A lone tryptophan marks the binding site on this target, a DUF4440 domain-containing protein from Actinomycetota. It sits on a strand, in a site that also takes in several loops and a helical stretch mixing acidic and oily side chains. The binder is a nanobody of 114 residues, numbered sequentially along its chain rather than by an antibody scheme. Every structure and outcome here is predicted, and none is measured.

Target sequence: MDATAGIHEGNEKFKRAVREADSATPPSLYTRDGKILPPNADAVSGSDSIADFWESFFELGITEARPVTQEVIPMGEYALEVGEFSVFSKDDLVDRGKIMVLWKKEDGVWKMHRDTWNSSVPLPEP

Starting nanobody: QVQLVESGGGLVQAGGSLRLSCAASGSLISYFITGWYRQAPGKQRELVAAINGAGSTNYADSVKGRFTLSRDNAKNTVYLQMNSLKPEDTAVYYCNVYVLIDYWGQGTQVTVSS

At the outset, the binder's CDR1 loop lies against the target's helix, from Asp52 to Leu60. CDR2 meets the loop at Asn40 and Ala41, while CDR3 reaches Leu60, Val94, Asp95 and Pro124. Each round makes one or two swaps in the current lead, beginning with this design.

## Round 1: Y31F and L100I

The binder's Tyr31, in CDR1, rests against the target's Val44, Asp52, Phe53 and Ser56 and hydrogen bonds to Asp52. Its Leu100, in CDR3, contacts Val94 and Asp95. Together, Y31F and L100I are predicted to diminish binding. The variant has no reliable pose, so its contacts are unknown. Phenylalanine lacks the hydroxyl that can bond to Asp52, a plausible cost, but the two swaps cannot be separated here.

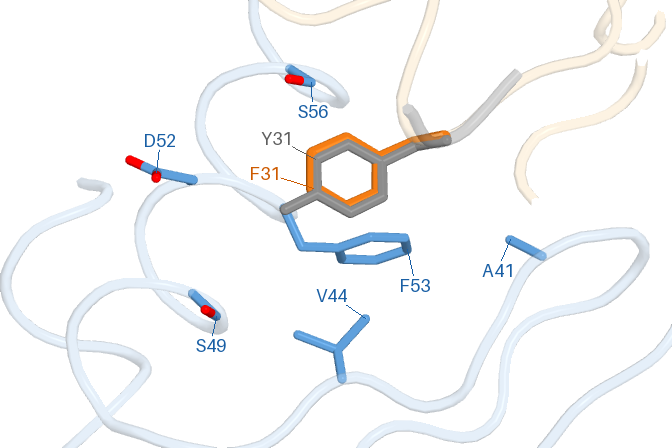
Y31F beside the target's Val44, Asp52, Phe53 and Ser56, with the old side chain gray, the new one orange and target residues blue. Throughout, dashed lines are the polar contacts of just the one model drawn; some don't hold up in repeat predictions, and the text doesn't count them.

## Round 2: L28P and S30K

Both swaps fall in CDR1, where Leu28 leans on the target's Leu60 and Ser30 only grazes Ala41. Predicted affinity decreases sharply, and no dependable complex emerges. Proline restricts the backbone and might distort the loop, though the lysine could also contribute.

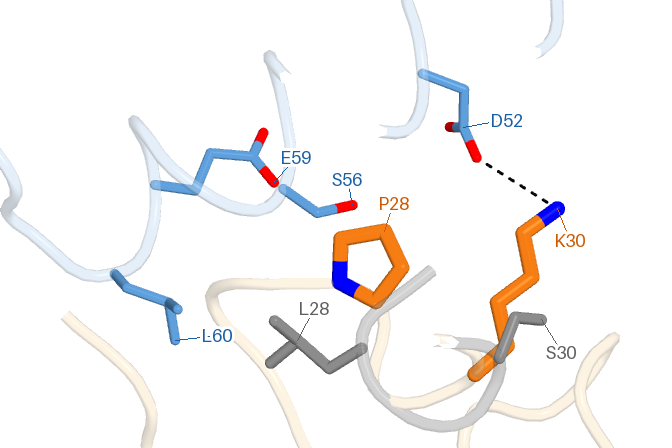
L28P and S30K near the target's Asp52, Ser56, Glu59 and Leu60.

## Round 3: Y31F

Here Y31F is made alone, at the residue that covers Val44 and Phe53 and bonds to Asp52. It is computed to be strongly unfavorable, with no trustworthy pose. Since only a hydroxyl is removed, the hydrogen bond to Asp52 probably matters a great deal. Why the loss is milder alongside L100I is unexplained.

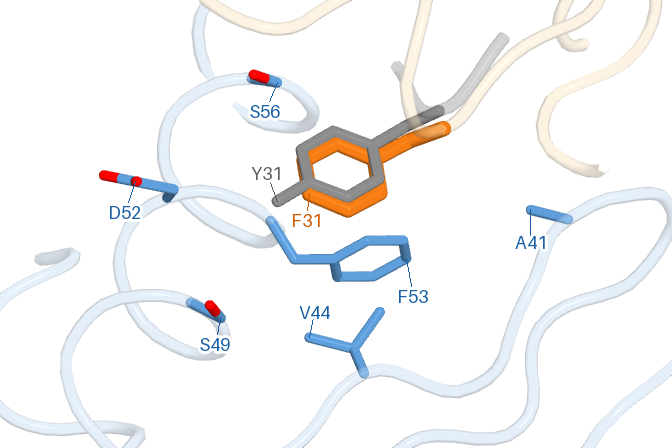
Y31F with the target's Val44, Asp52, Phe53 and Ser56.

## Round 4: Y31L and A54T

Y31L replaces the same helix-facing tyrosine. A54T alters a CDR2 residue that touches the target's Ala41 and shares a backbone hydrogen bond with Asn40. The pair underperforms in silico by a wide margin and cannot be placed with confidence. Leucine offers neither ring nor hydroxyl, which may suffice to explain the loss. The threonine's share is unknown.

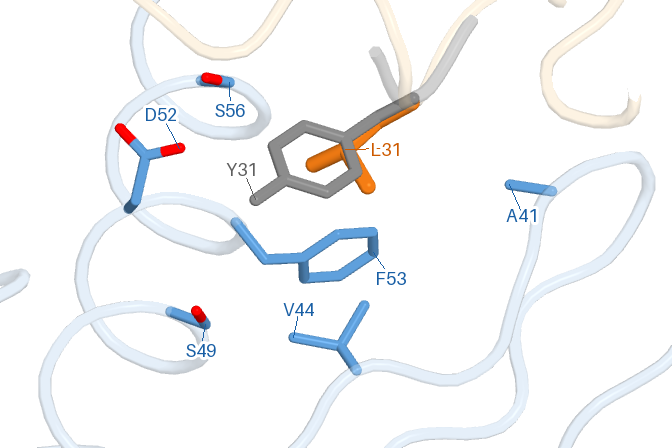
Y31L, laid onto the earlier design's pose, near the target's Val44, Asp52 and Phe53.

## Round 5: S27T and N52L

The binder's Ser27, in CDR1, hydrogen bonds to the target's Asp52, and the binder's Asn52, in CDR2, lies against Asn40. These swaps are predicted to diminish binding greatly, and the pose is uncertain. Threonine's extra methyl might misalign the hydroxyl, or leucine might suit the polar Asn40 poorly.

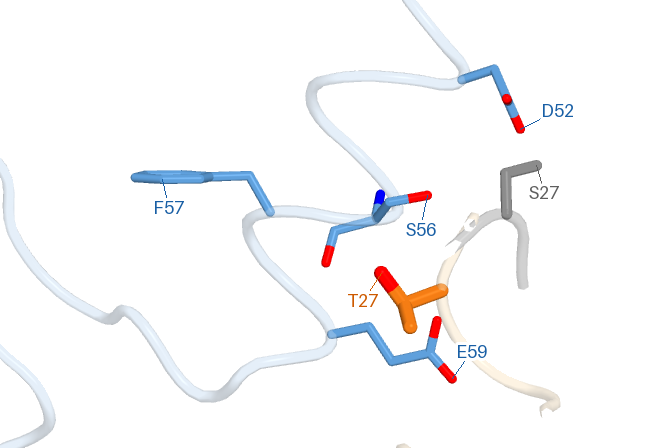
S27T, laid onto the earlier design's pose, by the target's Asp52, Ser56 and Glu59.

## Round 6: L28F and Y31G

L28F enlarges the CDR1 side chain that meets the target's Leu60, while Y31G removes the one spanning Val44, Asp52, Phe53 and Ser56. Predicted affinity decreases steeply. With no credible pose to inspect, the missing tyrosine is the natural suspect, but the added bulk at position 28 may also count.

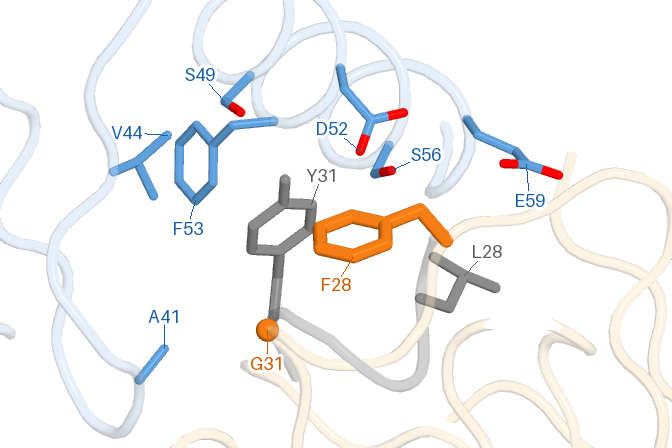
Y31G and L28F, laid onto the earlier design's pose, with the target's Asp52, Phe53, Ser56 and Glu59.

## Round 7: Y31S and Y103F

Two binder tyrosines change: Tyr31, bonded to the target's Asp52, and Tyr103 in CDR3, which touches Leu60 and hydrogen bonds to its backbone. The combination is computed to be highly unfavorable, again without a settled pose. Serine is probably too short to put its hydroxyl where tyrosine does, and phenylalanine has none to offer the Leu60 backbone.

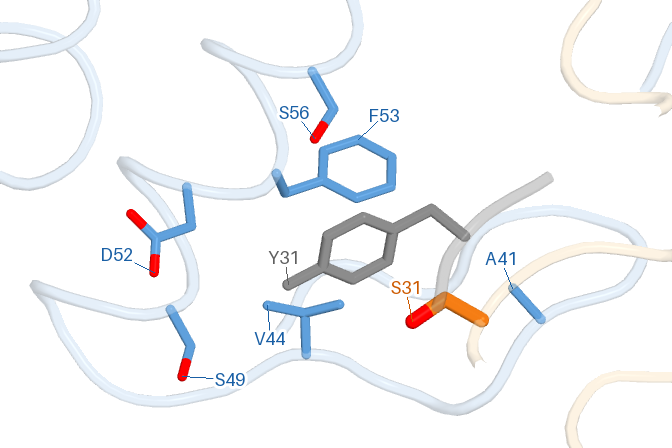
Y31S among the target's Val44, Asp52, Phe53 and Ser56.

## Round 8: S30K and V99Y

Ser30 in CDR1 makes only glancing contact with the target's Ala41, and Val99 in CDR3 sits against Leu60. This variant outperforms the starting design in silico by a large margin and becomes the current lead, carrying both swaps forward.

Tyr99 covers Phe57 as well as Leu60, whereas Lys30 just brushes Asp52. Elsewhere, the binder's Leu28 gains contact with Glu59, Leu47 leaves Pro126, and Leu100 leaves Val94. A ring plausibly covers the oily helix surface better than valine can. Neither swap is tested alone, however, and lysine's positive charge may help near the acidic helix.

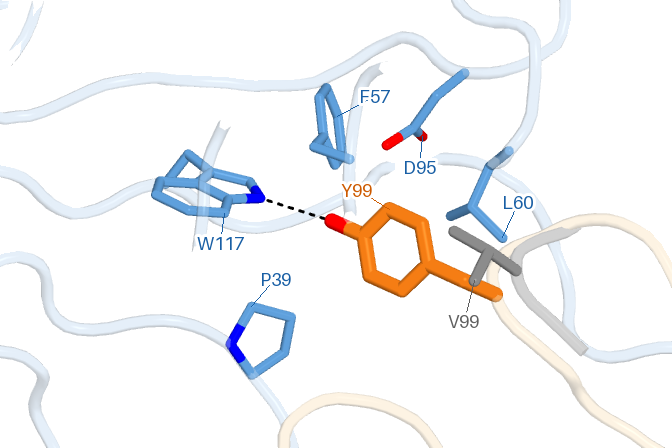
V99Y with the target's Phe57, Leu60, Asp95 and Trp117.

## Round 9: G26L and I101G

Gly26 in CDR1 scarcely reaches the target's Glu59, and Ile101 in CDR3 has no persistent contact in the current lead. The two swaps are predicted to diminish binding substantially.

Leu26 settles against Glu59, Gly101 stays out of contact, and Leu100 regains Val94. Meanwhile, the binder's Ser25 and Leu28 lose Glu59, and Tyr31 loses Ser56. A side chain at position 26 may push CDR1 out of register, although glycine could also loosen CDR3.

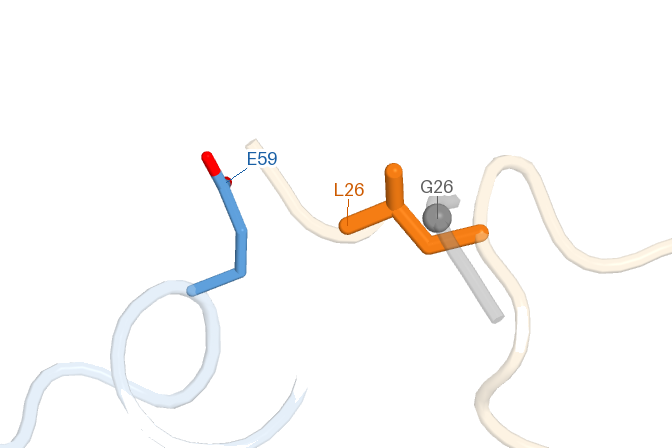
G26L next to the target's Glu59.

## Round 10: L28Q

The binder's Leu28 now lies across the target's Glu59 and Leu60. With glutamine there, predicted affinity decreases.

Gln28 only skims Asp52, Ser56 and Glu59. The hydrogen bonds from Ser25 to Glu59 and from Ser27 to Asp52 disappear, though Ser27 picks up the Ser56 backbone and Leu100 regains Val94. Leucine's nonpolar contact with Leu60 probably helps seat the loop.

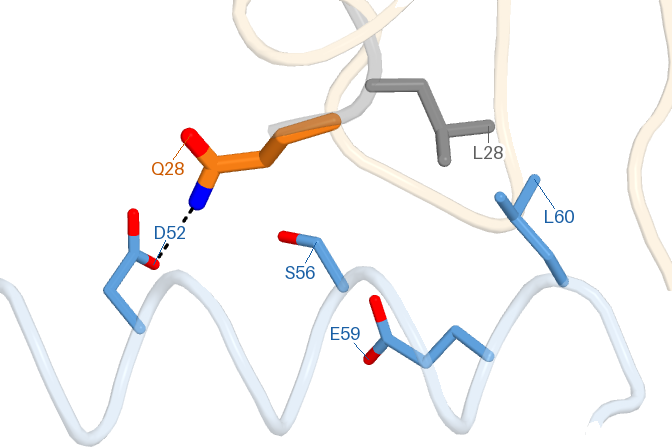
L28Q with the target's Asp52, Ser56, Glu59 and Leu60.

## Round 11: G53S

Gly53 in CDR2 shares a backbone hydrogen bond with the target's Asn40. Serine in its place is computed to be very unfavorable.

Ser53 trades that bond for contact with Ala41 and a bond to the Asp42 backbone. The binder's Asn52, Ala54 and Tyr98 lose Asn40, Ala41 and Pro124, respectively, while Lys30 gains a salt bridge to the target's Asp52. Glycine likely permits a close backbone approach that the new polar contacts cannot replace.

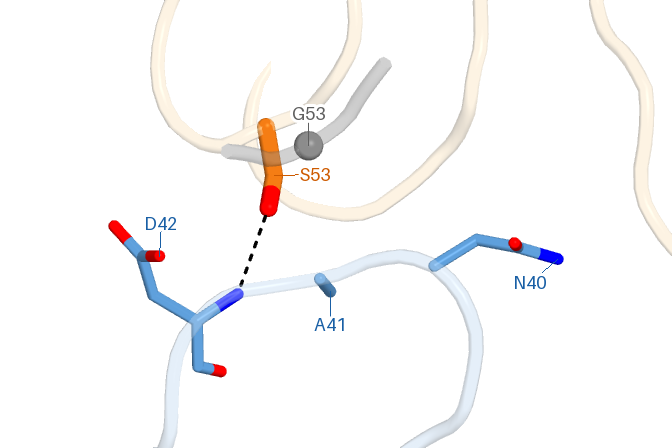
G53S at the target's Asn40, Ala41 and Asp42.

## Round 12: Y31N and N52S

These swaps shrink the binder's Tyr31, with its broad footprint and bond to the target's Asp52, and the binder's Asn52, which abuts Asn40. The variant underperforms heavily in silico.

Asn31 keeps Phe53 and hydrogen bonds to Ser56, but loses Val44 and Asp52. Ser52 hardly meets Asn40. Ala54 recovers a backbone bond to Asn40, and Leu28 loses Glu59. Both replacements appear too short for their partners.

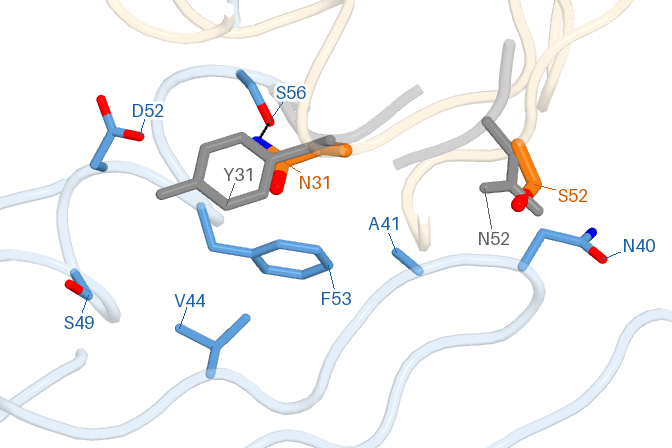
Y31N and N52S with the target's Asn40, Val44, Asp52, Phe53 and Ser56.

## Round 13: G26Q and A54Y

Gly26 in CDR1 is at the fringe of the target's Glu59, and Ala54 in CDR2 touches Ala41. Enlarging both is predicted to diminish binding severely.

Gln26 contacts Glu55, Ser56 and Glu59, while Tyr54 covers Ala41 and Asp42 and makes a backbone bond to Asn40. Leu28 shifts from Glu59 to Ser56, and Leu100 regains Val94. These richer contacts do not explain the result. As in round 9, losing Gly26 might strain the loop.

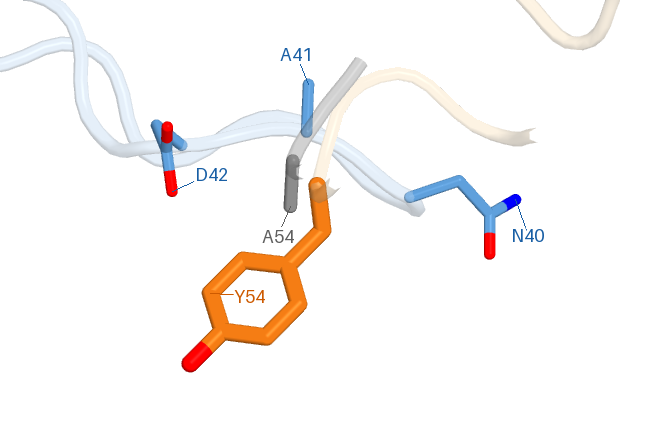
A54Y beside the target's Asn40, Ala41 and Asp42.

## Round 14: I101R and D102N

Neither Ile101 nor Asp102, both in CDR3, holds a lasting contact with the target. The pair of swaps is computed to be favorable, and both pass into the current lead.

Arg101 forms a salt bridge with the target's Asp92, Asn102 remains unengaged, and Leu100 returns to Val94. The salt bridge is an appealing explanation, but removing a negative charge near an acidic surface could help too.

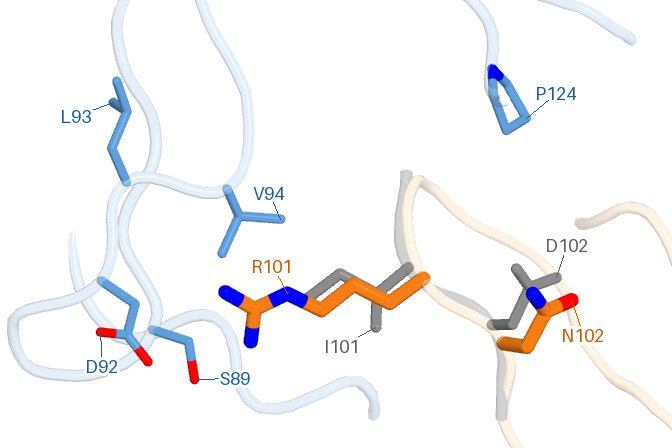
I101R and D102N near the target's Ser89, Asp92, Val94 and Pro124.

## Round 15: Y31D and Y98W

Tyr31 still lies on the target's helix, bonded to Asp52, while Tyr98 in CDR3 rests on Pro124. With aspartate and tryptophan in their places, predicted affinity decreases drastically, and no convincing pose remains. Asp31 would be expected to repel the target's Asp52 as well as forfeit the ring's contacts. The tryptophan's effect cannot be judged separately.

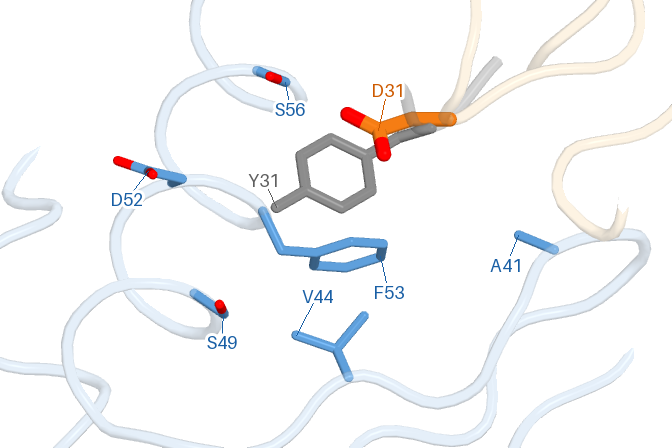
Y31D with the target's Val44, Asp52, Phe53 and Ser56.

## Round 16: L100G

Leu100 in CDR3 presses against the target's Val94 and Asp95. Removing its side chain is predicted to boost binding, and the variant becomes the current lead.

Gly100 only brushes Val94, Asp95 and Val121, but other binder residues gain. Tyr98 hydrogen bonds to the Pro122 backbone, Tyr99 reaches Asp95, and the framework's Val2 forms a backbone bond with Glu59. Glycine probably gives CDR3 the room or flexibility to seat its tyrosines better.

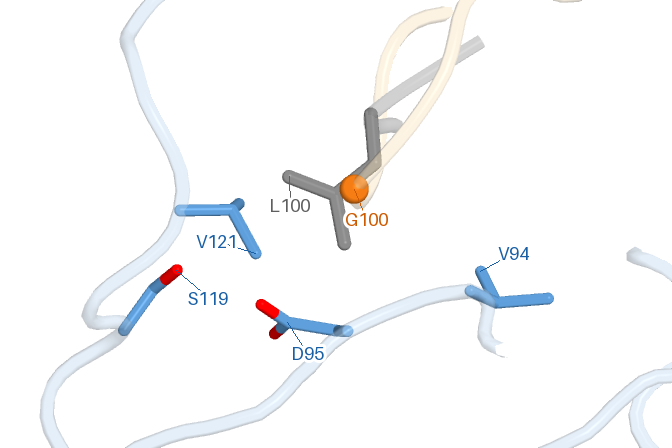
L100G by the target's Val94, Asp95 and Val121.

## What the target asks of a binder

The best design overall comes from round 16 and carries S30K, V99Y, L100G, I101R and D102N. It far outperforms the starting nanobody in silico, with a confidently modelled interface.

Final nanobody: QVQLVESGGGLVQAGGSLRLSCAASGSLIKYFITGWYRQAPGKQRELVAAINGAGSTNYADSVKGRFTLSRDNAKNTVYLQMNSLKPEDTAVYYCNVYYGRNYWGQGTQVTVSS

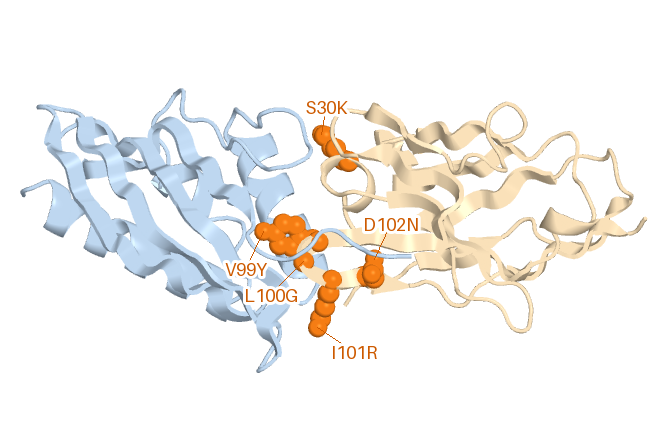
The whole final complex, with the target pale blue, the binder pale orange and side chains that differ from the start as orange spheres.

Along the target's helix, the predictions favor nonpolar coverage with well-placed hydroxyls. The binder's Tyr31 supplies both, covering Phe53 and nearby Val44 while bonding to Asp52. Every variant lacking it fares worse, although only phenylalanine is tested alone. Ser27 also bonds to Asp52, and the binder's Val2, Leu28, Phe32, Tyr99 and Tyr103 gather around Leu60.

In CDR3, the predictions favor tyrosine at 99, which in the final model covers Phe57 and hydrogen bonds to Asp95 and the site's tryptophan, Trp117. They also favor glycine at 100 and arginine at 101, facing Asp92, with Tyr98 kept against Pro124. The tyrosine at 99 and the arginine each arrive with a second swap, so their individual value is inferred.

The predictions argue against replacing Tyr31, putting polar glutamine at 28, or adding a side chain at Gly53, whose backbone meets the target's Asn40. Paired swaps suggest, less firmly, leaving the binder's Gly26, Asn52 and Ala54 alone. Added bulk seems most useful where it reaches new target surface without displacing the contacts around it.